# Designing a minibinder against ribosomal protein eL33

The target was large ribosomal subunit protein eL33 from the TACK group.

Target sequence: MSITVLKGSTGIIINYRRAKHDQKTNEILIKFPGINSEKTAAKLIGKKIIWESPKGKRIKGKIVATHGKKGTLRARMEKGIPGEAIGGQVILY

Starting minibinder: SWETVNRLEMIMGDIVGSMMELADSYPDGSREAETIERIAIKIHRGMKAEIEALAARVAAEEAAQ

Co-folded model of the target and the binder:
């Protein structure tokens, strides 16, 4: 498997990054299929992602750090994403 | 403050991301790519640990209010 996830690959938005009292809706946790270790996940740091709403609104973001040891990633989006985006997809571009 | 934590996390992403882009300019498995990735991962782990320590301190300060 290539160590680089190709453009167009999809990841899953797992949840918002932080608890409710200090939650910023532009901070999310994401996971890409096949990325299951911190070392592999770290290779995606700096890559750009996009989330598209059902109405076609696009919100861009960037992968900024690993989260934990199982391949979860922290991403920061340019704008807050709505709660219905949790469980949805982001796309590497 | 949380603003400082967030800005440092963005800076870390920029630094590590730039290094990973440099590594990508070399063939997979090349000596250059492996070296750059190794350095980038060490920087990432070090910066992440310090940013998490700061975040824990900010959270503790909020809990005390």
């Amino acid at each position: 498997m290539s160590i680089t996830v190709l453009k167009g690959s999809t990841g899953i938005i797992i949840n918002y990054r932080r608890a409710k009292h200090d939650q910023k809706t532009n901070e999310i946790l994401i996971k890409f299929p096949g990325i299951n270790s911190e070392k592999t996940a770290a290779k995606l740091i700096g890559k750009k992602i996009i989330w598209e709403s059902p109405k076609g609104k696009r919100i861009k973001g960037k992968i900024v750090a690993t989260h934990g040891k199982k391949g979860t990633l922290r991403a920061r989006m340019e704008k807050g994403i709505p709660g219905e985006a949790i469980g949805g997809q982001v796309i590497l571009y | 403050s949380w603003e400082t934590v967030n800005r440092l996390e963005m800076i870390m992403g920029d630094i590590v991301g730039s290094m990973m882009e440099l590594a990508d300019s070399y063939p997979d498995g090349s000596r250059e790519a492996e070296t750059i990735e190794r350095i980038a991962i060490k920087i990432h782990r070090g910066m992440k640990a310090e940013i998490e320590a700061l975040a824990a301190r900010v959270a503790a300060e909020e809990a005390a209010q």

Nothing was measured in the lab: every structure and every effect described here came from computational prediction.

## Binder helix 1 and the target's arginines

The first mutant, V5T+E9L+E62N, was predicted to bind far worse than the starting design, and the model could not place it confidently. On binder helix 1, E9 had formed salt bridges with target R17, R74 and R76 while packing against target V64. Leucine cannot pair with those charges, which made E9L the likeliest culprit, though it was not tested alone. Binder V5 had no steady contact, and binder E62 had sat near the like-charged target D22.

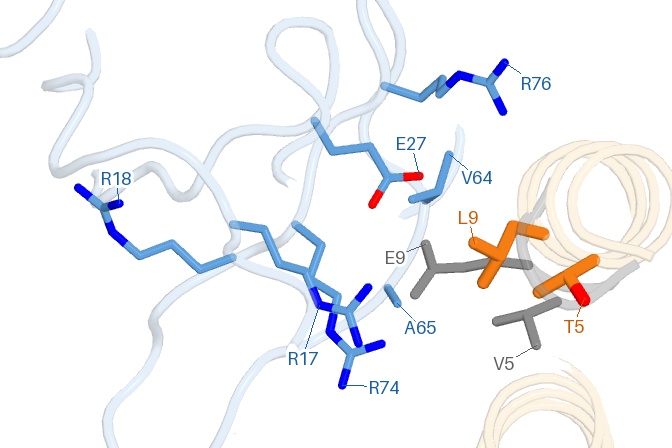
E9L and V5T near target R17, V64, R74 and R76, with old side chains in gray, new ones in orange and target residues in blue. Only one of the repeated predictions is pictured each time, with dashes for its possible hydrogen bonds; the text goes by what most predictions agree on, which may be fewer bonds.

N6Q was expected to be a weaker binder. The longer amide still lay against target R76 and added a hydrogen bond to target E27. Elsewhere, however, binder D24 lost its salt bridge to target K47, and binder H44 traded a hydrogen bond to target T66 for packing. The extra reach may have nudged the whole binder.

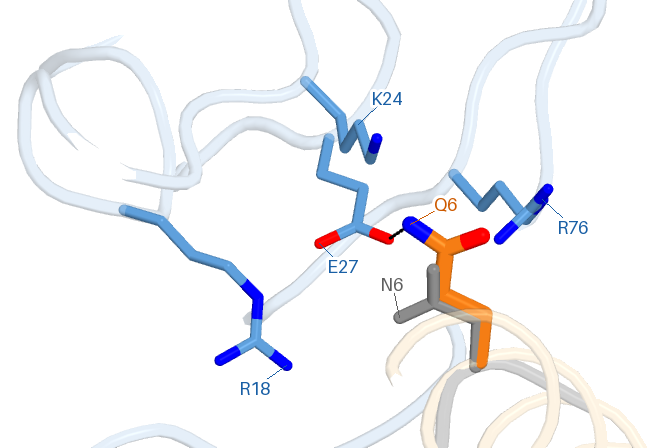
N6Q with target R18, K24, E27 and R76.

With E9D+G17Y+K48R, binding was much less likely by the model, and no reliable pose emerged. Aspartate kept the charge of binder E9 but shortened its reach toward the arginines. Binder G17 had only grazed target I45 and G46, so a tyrosine there may have lacked room. Arginine preserved the positive charge at binder position 48. The three effects could not be separated.

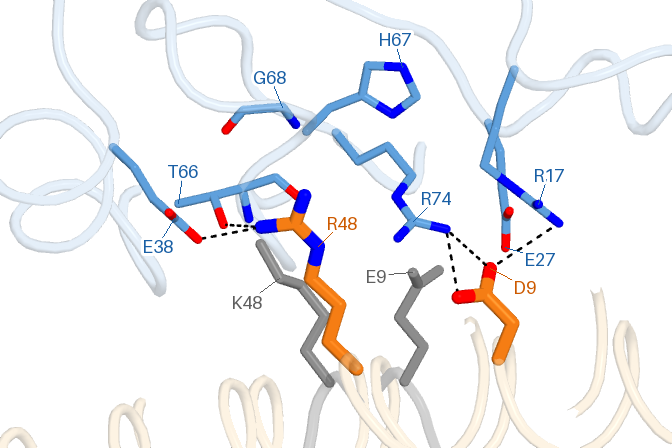
K48R and E9D with target R17, E38, T66 and R74.

## Around target E38, A65 and T66

K48Q was predicted to impair binding and left the pose uncertain. On binder helix 2, K48 had made a salt bridge with target E38 and a hydrogen bond with target T66. Glutamine can form hydrogen bonds but is neutral and shorter, suggesting that this site preferred a long, positive side chain.

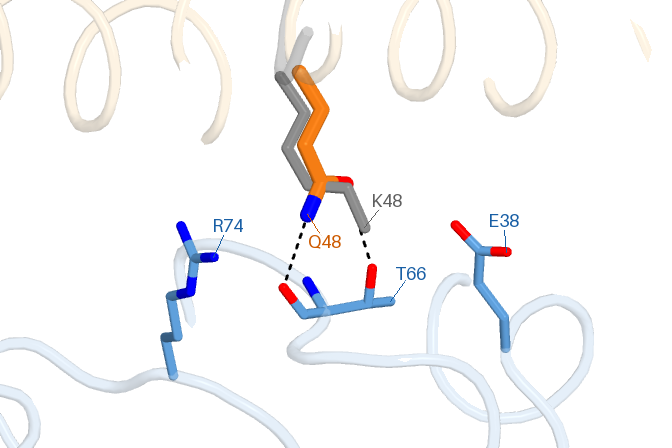
K48Q with target E38, T66 and R74.

The model made M12V far less likely to bind and found no convincing complex. Binder M12 had only brushed target V64 and A65, so its contacts did not explain a loss this large. Valine, being branched close to the backbone, suits helices less well than methionine and may have disturbed the binder itself.

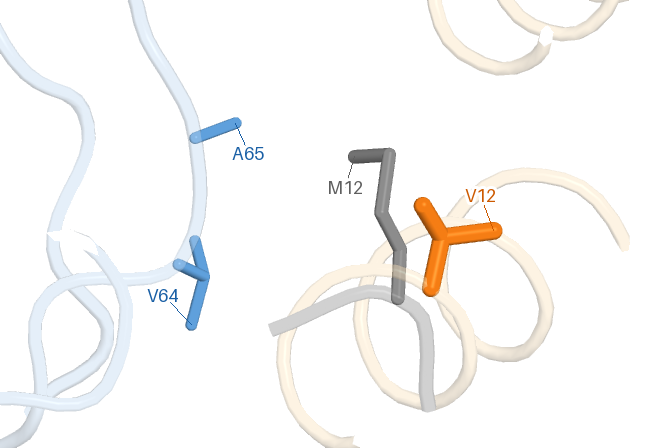
M12V with target V64 and A65.

I41D+E52L was expected to be a much weaker binder, again without a dependable pose. Binder I41 had packed against target K39, and binder E52 had paired with target R74. The mutant put a charge where a hydrophobic side chain had served, and a hydrophobic side chain where a charge had served. Either could have been costly.

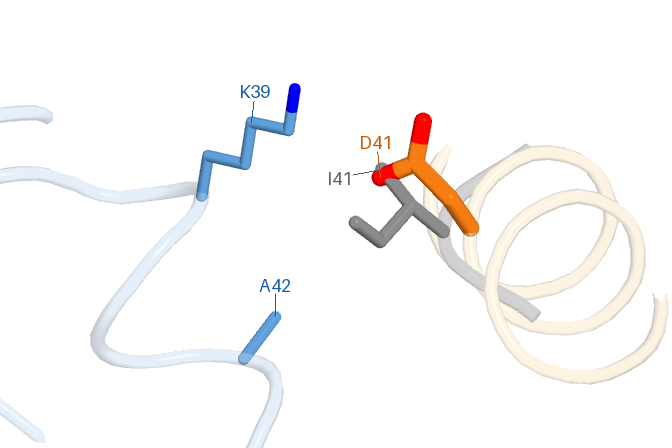
I41D with target K39 and A42.

For D24N+E37G+K48H, the prediction was far worse binding and an unresolved pose. Binder D24, E37 and K48 had formed salt bridges with target K47, K43 and E38, respectively, and all the replacements were largely or fully neutral. Glycine might also have loosened helix 2.

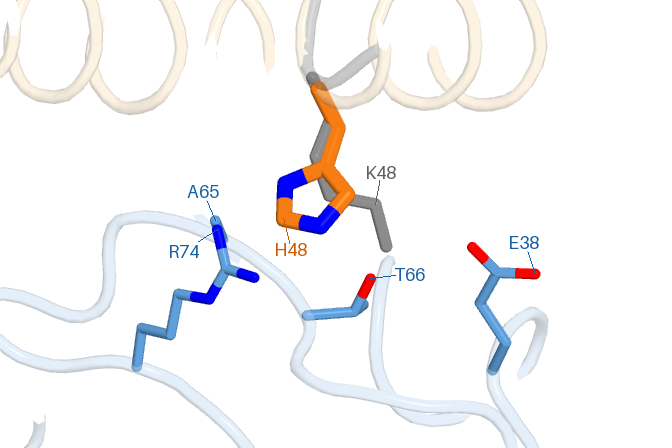
K48H, with the variant laid onto the earlier design's pose, beside target E38, A65, T66 and R74.

E9S+D24N+I41P was predicted to impair binding severely, with no trustworthy placement. The binder gave up the acids that had faced the target arginines and target K47. Proline replaced the side chain resting on target K39 and probably distorted helix 2, since it cannot donate a backbone hydrogen bond.

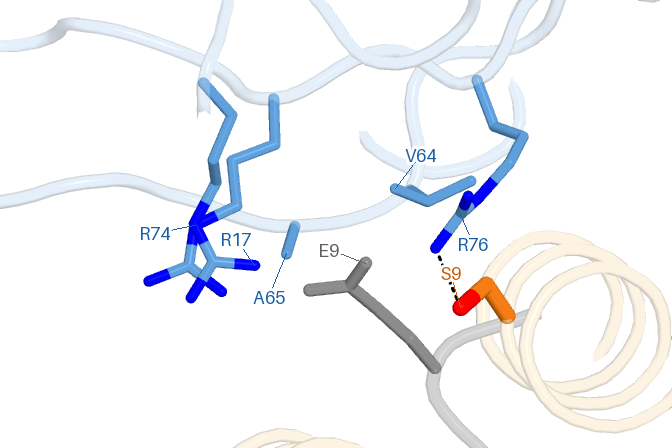
E9S with target R17, V64, R74 and R76.

## Binder position 52 and the connecting loop

E52R was predicted to bind worse than the starting sequence, which was still the working design. The binder's glutamate had paired with target R74, whereas arginine made no lasting contact. Reversing the charge removed an attraction and probably added repulsion.

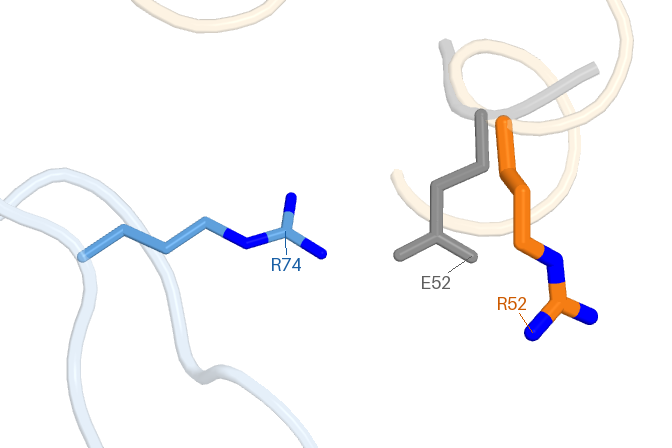
E52R with target R74.

D28K was predicted to bind better and became the working design. In the loop between the binder's helices, D28 had made no consistent contact, and lysine only just reached target T4. So faint a touch hardly explained the gain, which may have reflected a change in the loop's own behavior.

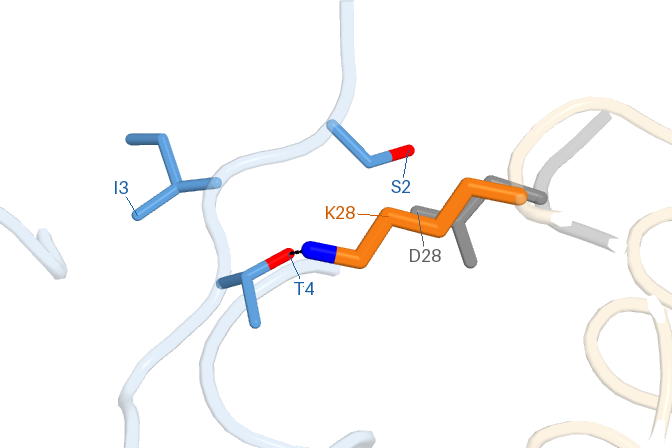
D28K with target S2, I3 and T4.

Added on top of D28K, E52D was expected to give a stronger binder and was kept. The shorter acid retained the salt bridge to target R74 and also engaged target R17. Meanwhile, binder W2 came to rest against target D22, and binder K48 against target R74. Aspartate appeared to position the negative charge better, perhaps letting the surfaces settle together.

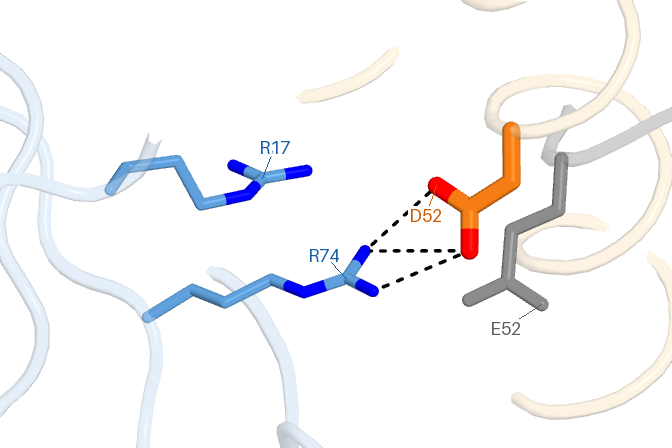
E52D with target R17 and R74.

## The hydrophobic patch at target I45 and V64

G13A+K48R was more likely to bind, by the model, and both substitutions were carried forward. Binder G13 had merely skimmed target I45, G46 and V64, whereas alanine's methyl group packed against V64. Alanine also favors a helix more than glycine does. Binder R48 kept the salt bridge to target E38 and a hydrogen bond to target T66, but lost lysine's bond to the T66 backbone and its packing on target R74. Binder E9 also lost its salt bridge to R74. The contacts pointed to alanine as the source of the gain, without proving it.

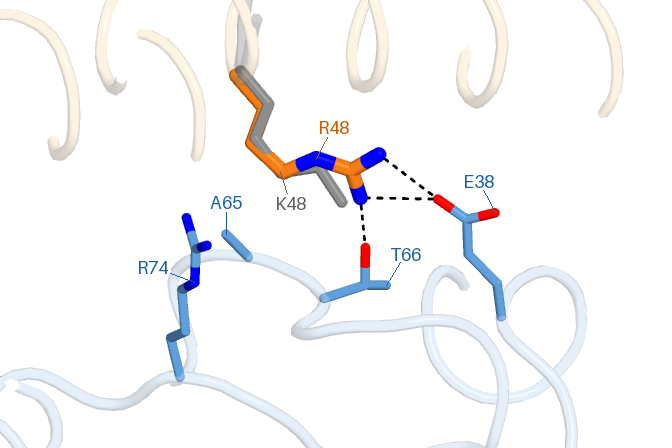
K48R with target E38, A65, T66 and R74.

N6K+A13G+V16I was predicted to bind far worse than the working design and could not be positioned with confidence. Returning to glycine removed the methyl group that had met target V64. Binder N6 had hydrogen-bonded to and packed against target R76, where lysine brought a like charge, and isoleucine added bulk where binder V16 had met target I45.

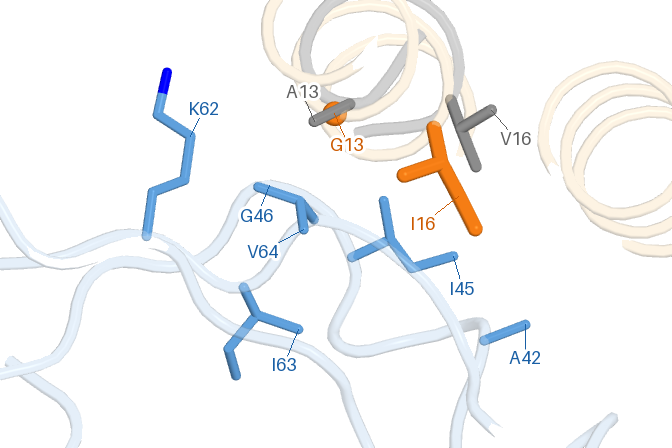
A13G and V16I, with the variant laid onto the earlier design's pose, near target I45, G46 and V64.

N6K+V16I+R48K was predicted to improve binding and took over as the working design. Binder K6 lay against target R76 without asparagine's hydrogen bond, and binder I16 packed on target I45, as valine had. The restored binder K48 hydrogen-bonded to target T66, including its backbone, and packed on target R74, though the salt bridge to target E38 was gone. Binder E9 now sat near the like-charged target E27.

This mutant shared N6K+V16I with the previous one, so that pair was not inherently harmful. The difference lay in having A13, K48 or both in the binder.

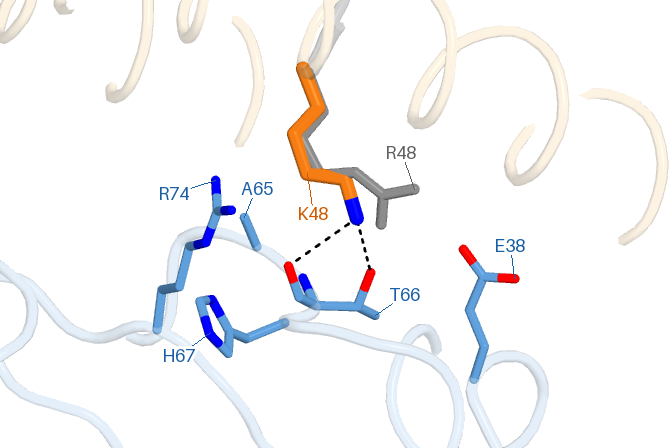
R48K with target E38, T66, H67 and R74.

## The strand from target K62 to T66

K6H+D14Y+H44Y was expected to be a far weaker binder than the working design. Binder H6 still packed on target R76 and added a backbone hydrogen bond to it. Binder Y44 kept histidine's hydrogen bonds to target T66 and extended its packing from target I45 and A65 to A42 and T66. Binder Y14, however, made no stable contact where aspartate had paired with target K62.

Elsewhere, binder E9 regained target R74 but left target V64, binder M10 shifted from target K62 to V64, and binder W2 lost target K24. The missing salt bridge was a plausible cause, though the bulkier Y44 could also have displaced the binder.

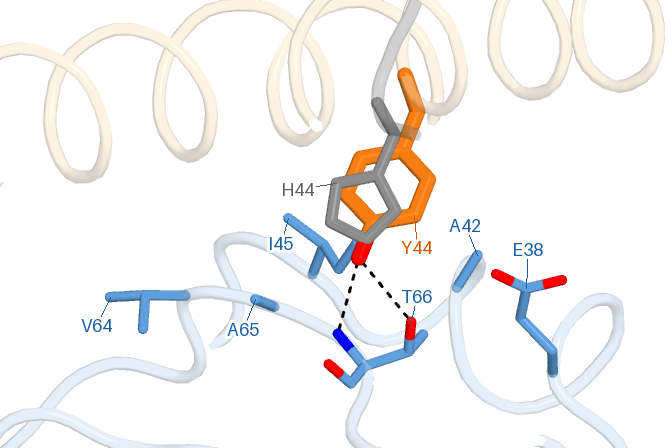
H44Y with target A42, I45, A65 and T66.

D14V alone was predicted to impair binding greatly, leaving no credible pose. Valine could not replace the salt bridge from binder D14 to target K62, and it is a poor helix former. Since tyrosine had also lost that pairing, an acid at this position appeared important.

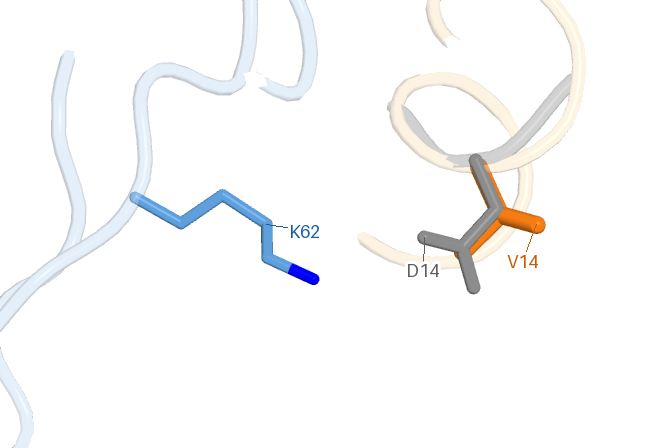
D14V with target K62.

## What eL33 wants from a binder

The best design overall carried N6K+G13A+V16I+D28K+E52D. It was predicted to bind far better than the starting design, with a confidently modelled interface.

Final sequence: SWETVKRLEMIMADIIGSMMELADSYPKGSREAETIERIAIKIHRGMKAEIDALAARVAAEEAAQ

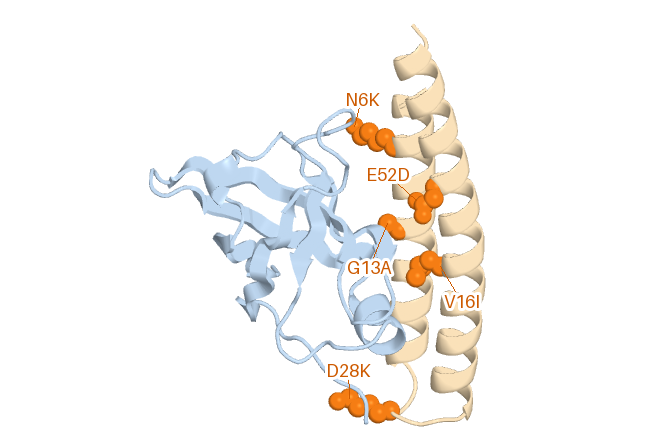
The whole final complex, with the target in pale blue, the binder in pale orange and side chains that differ from the start as orange spheres.

The predictions favored acids facing the target's basic residues. The clearest cases were binder D14 against target K62 and binder position 52, where aspartate paired with target R17 and R74 and outdid glutamate. Binder E9, facing target R17 and R76, and binder E37, facing target K43, also looked worth keeping, although they were only changed in combination.

Among those charges, the favored design used close hydrophobic packing: binder A13 on target V64, I16 on target I45, M10 on target K62 and R76, M20 on target A42 and K43, and I41 on target K39. At target T66, it relied on hydrogen bonds from binder H44 and a long, positive side chain at binder position 48, with lysine in the best design. Binder R45 paired with target E38, and the model preferred lysine to aspartate at binder loop position 28.

The predictions argued against neutralizing or reversing the interface acids, placing glutamine at binder position 6 or 48, and replacing binder M12 with valine. Mutants that introduced glycine or proline into the helices also fared badly, though always alongside other substitutions. Extra contacts at one residue did not ensure better predicted binding when a salt bridge was lost elsewhere.